The target is a Rhodothermales protein containing a co-chaperone DjlA N-terminal domain.

Target sequence: MIERDFLLRQVHQLAQVLAAVIGRRGEGDHVEAEEALAEGLQSTLGVRLDRLRAMSRPEVTALVSEDGAVSAEKAVALADVLSEDAEAEGRVRARWLYEAALAVGGPVPFDVQARLDALPEG

Starting nanobody, numbered sequentially along the chain: QVQLQESGGGLVQAGGSLRLSCAASGSVLSILREGWYRQAPGKQRELVAHSYSGGNTYYADSVKGRFTISRDNAKNTVYLQMNSLKPEDTAVYYCNAAVRRSPYTVEYYWGQGTQVTVSS

Modelled complex:
Amino acid sequence: MIERDFLLRQVHQLAQVLAAVIGRRGEGDHVEAEEALAEGLQSTLGVRLDRLRAMSRPEVTALVSEDGAVSAEKAVALADVLSEDAEAEGRVRARWLYEAALAVGGPVPFDVQARLDALPEG
Amino acid sequence: QVQLQESGGGLVQAGGSLRLSCAASGSVLSILREGWYRQAPGKQRELVAHSYSGGNTYYADSVKGRFTISRDNAKNTVYLQMNSLKPEDTAVYYCNAAVRRSPYTVEYYWGQGTQVTVSS
Repeated sequence: MIERDFLLRQVHQLAQVLAAVIGRRGEGDHVEAEEALAEGLQSTLGVRLDRLRAMSRPEVTALVSEDGAVSAEKAVALADVLSEDAEAEGRVRARWLYEAALAVGGPVPFDVQARLDALPEG
Repeated sequence: QVQLQESGGGLVQAGGSLRLSCAASGSVLSILREGWYRQAPGKQRELVAHSYSGGNTYYADSVKGRFTISRDNAKNTVYLQMNSLKPEDTAVYYCNAAVRRSPYTVEYYWGQGTQVTVSS
């Protein structure tokens, strides 16, 4: 189904964004890590990072919803990316997204509760 | 799957030292970042240190200058050397890794934790 292929591409693209952000930080390049985060979110979701940092819980939940229902896979993938945001506002949205994934009640990636519990205070 | 096992915790007097170890097992394409977190009773888990595959490290302000993260690639083990320990360092210490499992997946893994208790 074309919508499921699109969802899986977005989940894989978000994983690539995550690896790029971590990689840039590993090189000590915090400006490039910020750019990788912003460019990756724009390319994958069509959303500016500063907009995403300002979204309400319903707005950010809608980004990971398909046909009115939260996709746990996409929610976790986006939360993982935002958990790496240097700004607390991104990490707040990561918390909301992990919570949304857990509330679905279906299969979620391994250790989502531990990832939620490990988010730094912003 | 990747498994992380912490060791080296225990009871130590204030001003003392401990070295924590985190041994990793399982198959991965690459390890992107490893680190240590800690959680004191009634508090949220907090980041202590990260070691990135690119060579960079990060330390929380509360431990900077006292703690050192390092890695032994031959043993696939990451260490946290903790010097000049204070009672406020008392916590369960967890190791964590962000790993690339396939060309399309990055996953986070956690150990079960090791208790560190610093008496005054």

All structures and binding outcomes here are computed predictions, and none has been measured.

## Candidate 1

Q: How does R33S + Y108R in the binder change affinity for the target?

A: It is predicted to lower it sharply. In the starting design, binder R33 in CDR1 lies against target I22 and forms a salt bridge with E84. Binder Y108 in CDR3 touches target L18, D80 and R115 and hydrogen-bonds to E84. The variant cannot be placed reliably on the target. Disturbing both partners of E84 may be the cause, but their shares cannot be separated.

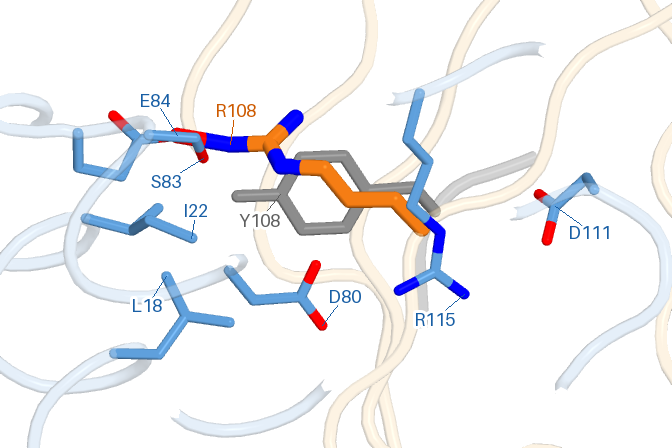
Y108R near target L18, D80, E84 and R115, with the old side chain gray, the new one orange and target residues blue. Each close-up shows one of several predicted models, with close polar atoms joined by dashes; the text counts only contacts that most of the models share.

## Candidate 2

Q: Does L32V + Y52A reduce how well the binder holds onto the target?

A: Yes, the modelled hold is greatly reduced. Binder L32 in CDR1 rests on target A19, while Y52 in CDR2 covers target I22, R25 and G26. Both substitutions shrink a side chain, plausibly leaving this helical surface poorly covered, and no dependable bound arrangement emerges.

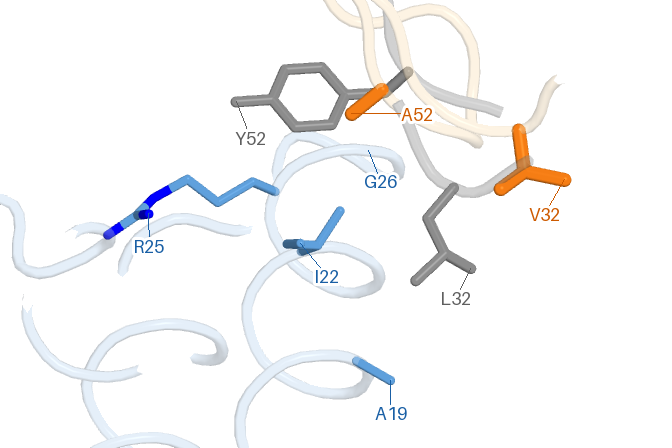
L32V + Y52A superimposed on the earlier pose, beside target A19, I22, R25 and G26.

## Candidate 3

Q: Does Y108W improve binding to the target?

A: No, it makes predicted binding worse. Tryptophan keeps the contact with target R115 but loses L18, D80 and the hydrogen bond to E84, suggesting that the double ring fits this site poorly. Elsewhere, binder L32 gains target I22, and binder Q44 no longer rests against target E121.

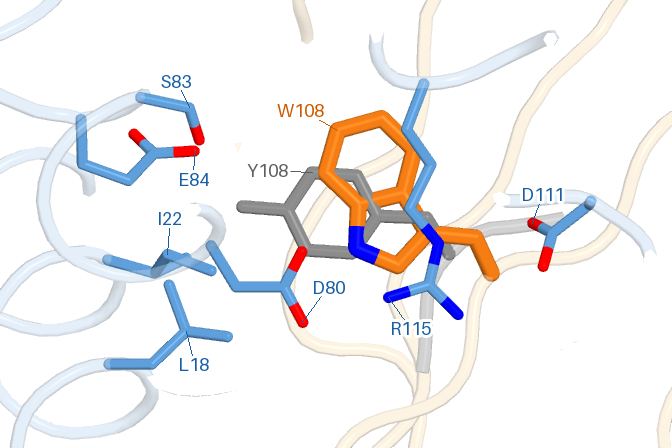
Y108W among target L18, D80, E84 and R115.

## Candidate 4

Q: Does the Y58D + A98V variant retain less affinity than the running best, still the starting design?

A: No, it is predicted to hold more. Binder A98 in CDR3 only grazes target I22, whereas valine settles against it. Position 58 in CDR2 has no consistent target contact before or after. The added nonpolar contact is a plausible explanation, though neither substitution is tested alone. Both carry forward into the new running best.

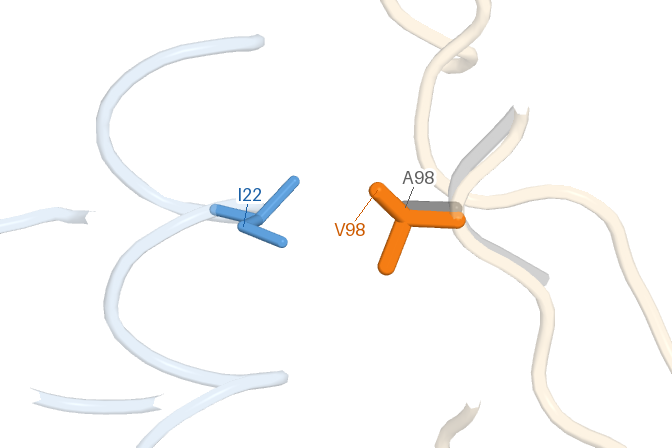
A98V beside target I22.

## Candidate 5

Q: If you tried G54P + V106I, what outcome for binding would you anticipate?

A: The prediction is an improvement. In CDR2, proline rests on target G26, which glycine hardly reaches, and may also stiffen the loop. In CDR3, isoleucine keeps valine's contacts with target A15 and L18 while offering more nonpolar surface. Either could help, and the pair prevails although binder Y108 loses its hydrogen bond to target E84. Both join the running best.

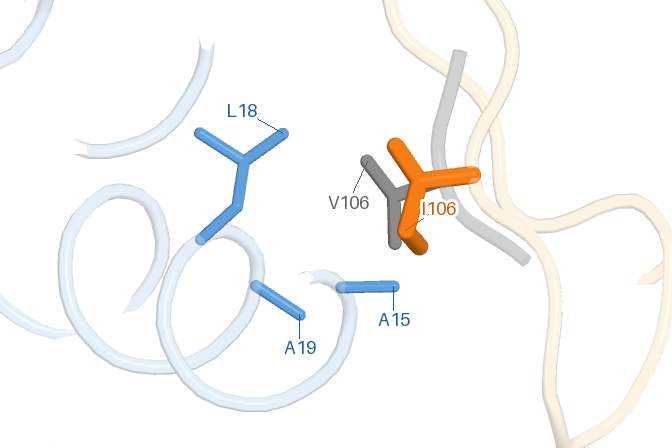
V106I beside target A15, L18 and A19.

## Candidate 6

Q: Can you tell whether Y52N + N56K damages the interface?

A: Yes, predicted binding suffers badly, with no trustworthy placement. The binder gives up the ring covering target I22, R25 and G26, along with the CDR2 asparagine that hydrogen-bonds to the R25 backbone and touches G26. Either loss could matter, and lysine might also be repelled by R25.

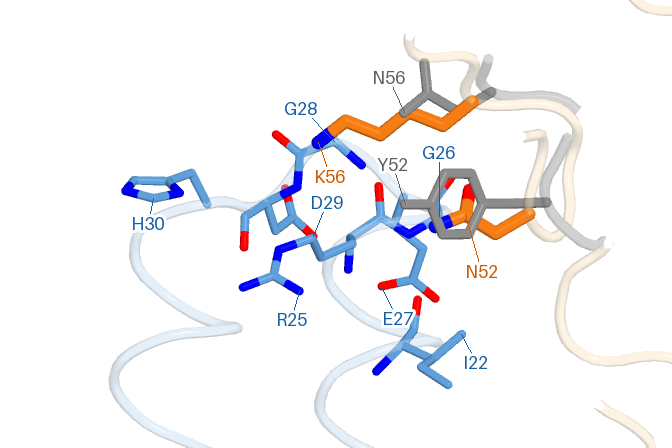
Y52N + N56K overlaid on the earlier pose, near target I22, R25, G26 and E27.

## Candidate 7

Q: How does L32F + Y108D change affinity?

A: It lowers computed affinity greatly, leaving the bound position uncertain. Phenylalanine may be too bulky where binder L32 meets target A19. Aspartate removes the ring lying against target L18, D80 and R115 and would bring negative charge near D80 and E84. Neither explanation is isolated here.

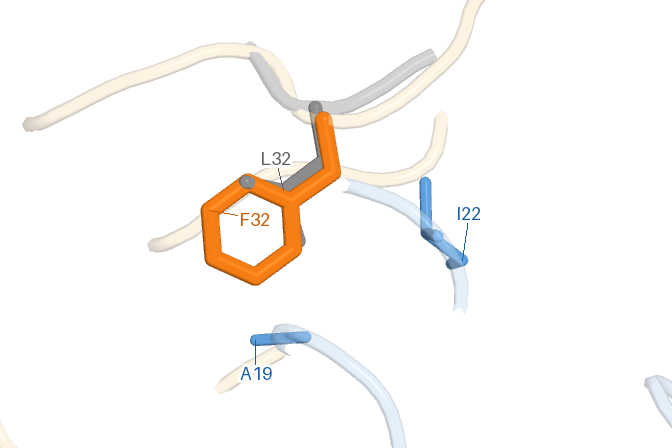
L32F superimposed on the earlier pose, beside target A19 and I22.

## Candidate 8

Q: If I may ask, does R33N reduce the binder's hold on the target?

A: Yes, the predicted hold is much reduced, and no reliable complex results. This single substitution isolates binder R33. Asparagine is short and neutral, so it cannot replace the salt bridge to target E84 and probably falls short of I22 as well.

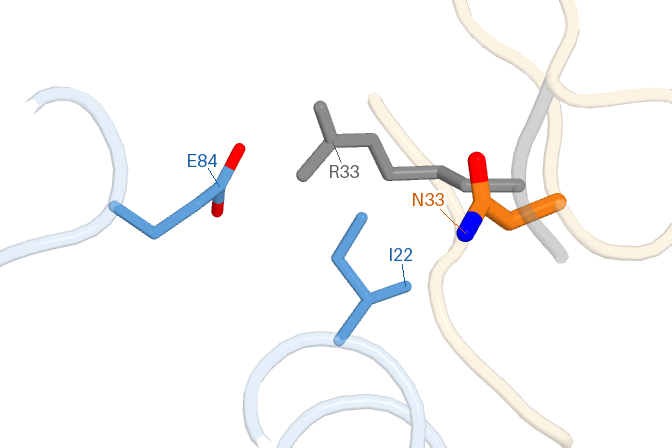
R33N overlaid on the earlier pose, with target I22 and E84.

## Candidate 9

Q: Does P54L + V98R improve binding?

A: No, it makes modelled binding far worse. Yet both new residues touch more of the target. Leucine adds target G23 and E27 to G26. Arginine, replacing a valine that now only brushes target I22, contacts L18 and I22 and forms a salt bridge with E84. Meanwhile, binder Y108 loses target L18 and D80. Arginine may crowd it out, but the contacts do not fully explain so large a decline.

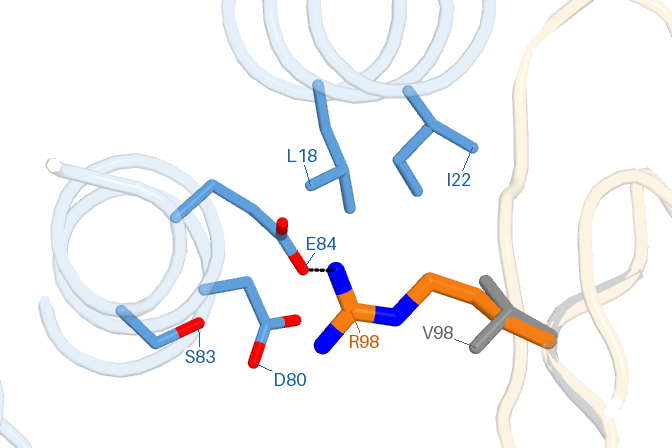
V98R among target L18, I22, D80 and E84.

## Candidate 10

Q: Does the L32Q + R33L variant retain less affinity than the running best?

A: Yes, it is predicted to retain far less, and its placement is unresolved. Glutamine would put a polar group against nonpolar target A19. Leucine at 33 might suit target I22, but it has no charge to pair with E84. That reading agrees with R33N, though L32Q may contribute too.

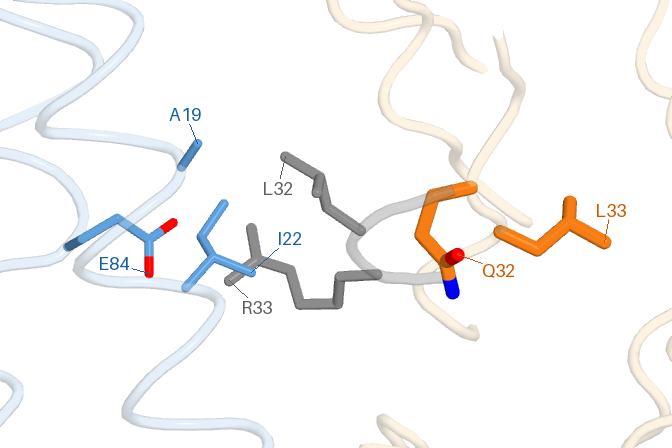
L32Q + R33L laid onto the earlier pose, near target A19, I22 and E84.

## Candidate 11

Q: What outcome for binding would you anticipate from N56D + Y108F?

A: A decline is predicted. Binder D56 still touches target G26 but loses the hydrogen bond to the R25 backbone, presumably because aspartate lacks asparagine's donor group. Binder F108 keeps tyrosine's contacts with target L18, D80 and R115. The visible loss is at 56, although a cost from removing the tyrosine hydroxyl cannot be excluded.

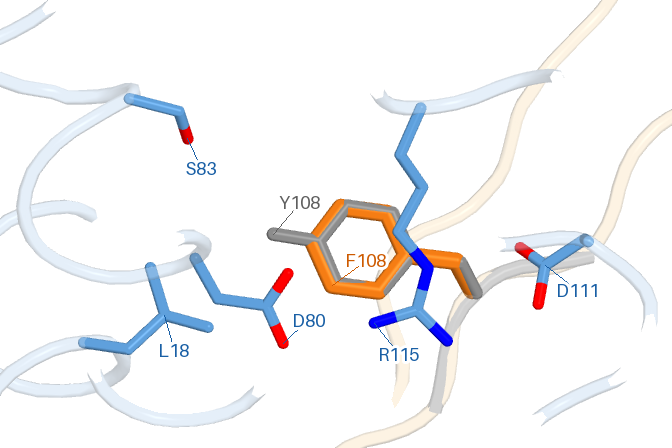
Y108F among target L18, D80, S83 and R115.

## Candidate 12

Q: Would you be able to tell me whether R33L + Y104P damages the interface?

A: Yes, binding is expected to suffer severely, and no convincing complex appears. The arginine that pairs with target E84 is gone again. Proline also removes the CDR3 ring resting on target H12 and may reshape the loop. Since replacing R33 alone can be very costly, this says little about position 104.

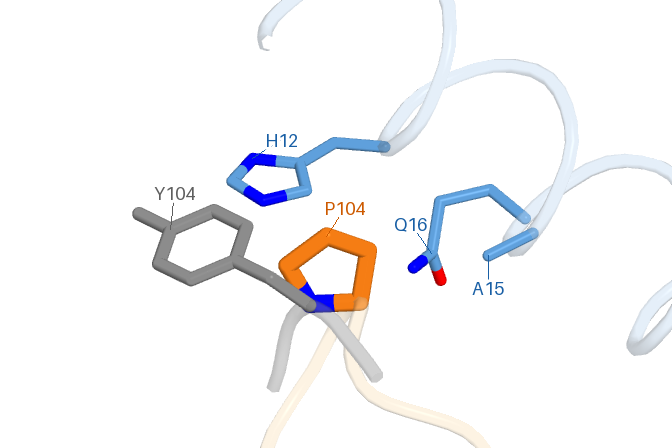
Y104P superimposed on the earlier pose, beside target H12, A15 and Q16.

## Candidate 13

Q: How does Y52S + Y104S change affinity?

A: It lowers predicted affinity steeply, and the binder finds no clear position. Serine keeps a hydroxyl but lacks the broad ring that Y52 presents to target I22, R25 and G26, and Y104 to target H12. At least one of these rings probably matters.

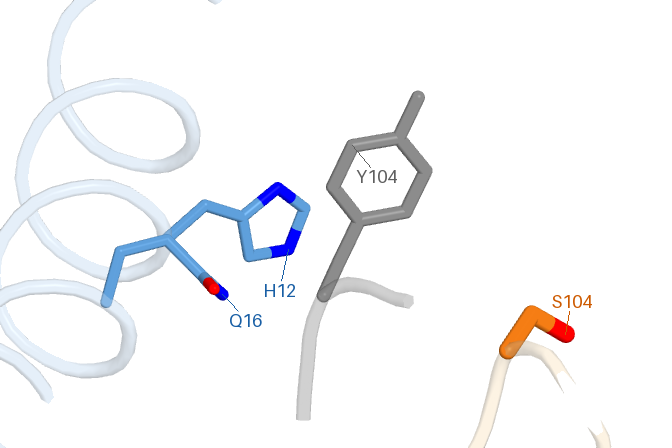
Y104S overlaid on the earlier pose, near target H12 and Q16.

## Candidate 14

Q: Does L32D + P54N reduce how well the binder holds on?

A: Yes, the computed hold is far weaker, with no dependable bound arrangement. Aspartate would place a charge against the methyl group of target A19, where leucine provides a nonpolar partner. Asparagine gives up proline's rigidity beside target G26. Either change could be responsible.

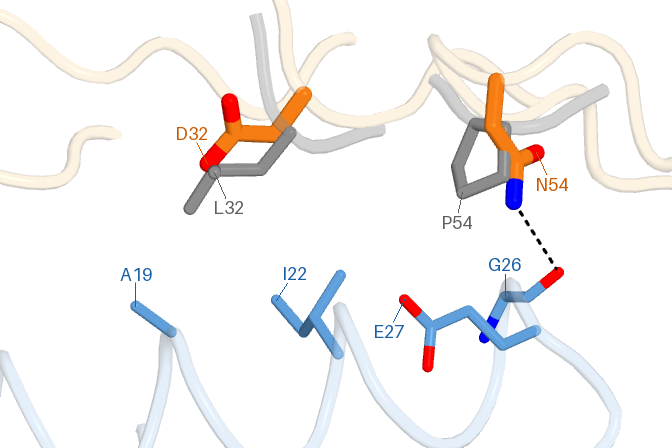
L32D + P54N near target A19, I22, G26 and E27.

## Candidate 15

Q: Does R33K improve binding?

A: No, it makes predicted binding worse, though less so than R33N. Lysine preserves the salt bridge to target E84 but loses I22. Elsewhere, binder L32 reaches target I22, and binder Y52 and S53 gain hydrogen bonds to target E84 and the G26 backbone, respectively. However, binder P54 leaves G26, and binder R100 and P103 lose hydrogen bonds to target Q16. Charge thus seems to be only part of what arginine supplies, with reach and shape also counting.

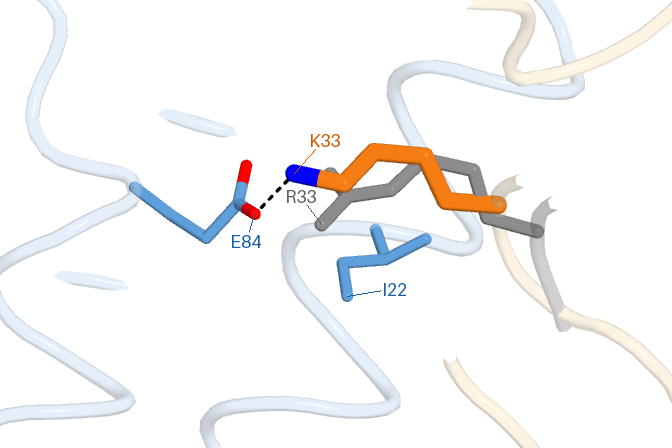
R33K beside target I22 and E84.

## Candidate 16

Q: Does the Y108K variant retain less affinity than the running best?

A: No, it is predicted to hold more, and it becomes the running best. Lysine keeps tyrosine's contacts with target L18, D80 and R115. It adds a salt bridge to target E84 and hydrogen bonds to S83 and the D80 backbone, while its own backbone bonds to R115. A slender chain with a positive tip appears to suit this partly nonpolar, partly acidic site. The earlier Y108R came with R33S, so it never tested positive charge here separately.

Elsewhere, binder Q1, Q44 and I106 gain target F110, P120 and A19, respectively. Binder Y37 and P54 lose target A118 and G26, and the binder's P103 backbone loses its bond to target Q16.

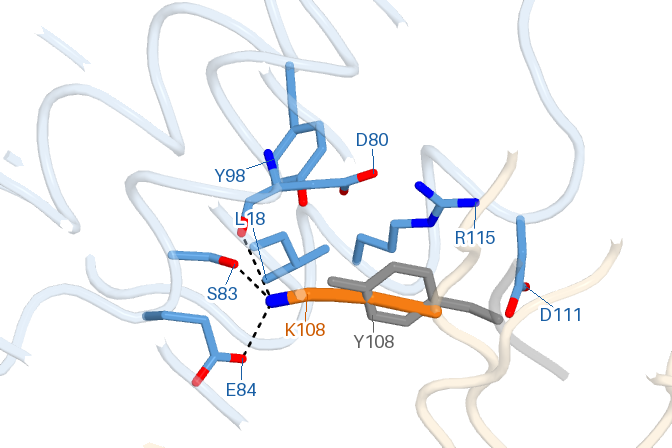
Y108K among target L18, D80, S83, E84 and R115.

## What this target wants

The best design overall is candidate 16, carrying G54P + Y58D + A98V + V106I + Y108K. Its predicted binding is far better than the starting design's, and its interface is modelled with confidence.

Final sequence: QVQLQESGGGLVQAGGSLRLSCAASGSVLSILREGWYRQAPGKQRELVAHSYSPGNTDYADSVKGRFTISRDNAKNTVYLQMNSLKPEDTAVYYCNAVVRRSPYTIEKYWGQGTQVTVSS

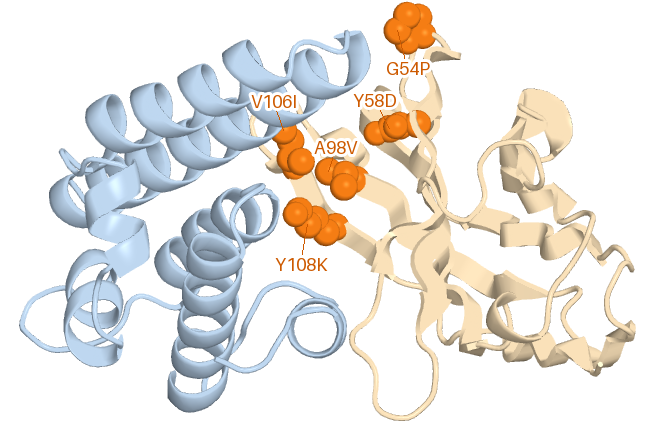
The whole final complex, with the target pale blue, the binder pale orange and side chains that differ from the start as orange spheres.

The predictions favor two positive binder residues around target E84: arginine at 33, which also covers target I22, and lysine at 108, which also engages target D80 and S83. These preferences have the clearest support, because single substitutions test them.

Along the target helix bearing A15, L18, A19 and I22, the predictions favor nonpolar binder residues L32, V98 and I106, flanked by the rings of Y52 and Y104, with N56 hydrogen-bonding to the target backbone near G26. This evidence comes from paired substitutions, and the separate value of P54 and D58 is likewise unknown. Binder Y109 and W110 cover target F110, A114 and A118, but are never varied.

The predictions argue against shortening or neutralizing binder R33, and against tryptophan at 108. More tentatively, they disfavor small residues at 52, polar or differently sized residues at 32, charged residues at 56, and arginine at 98 together with leucine at 54, even though that pair adds contacts of its own.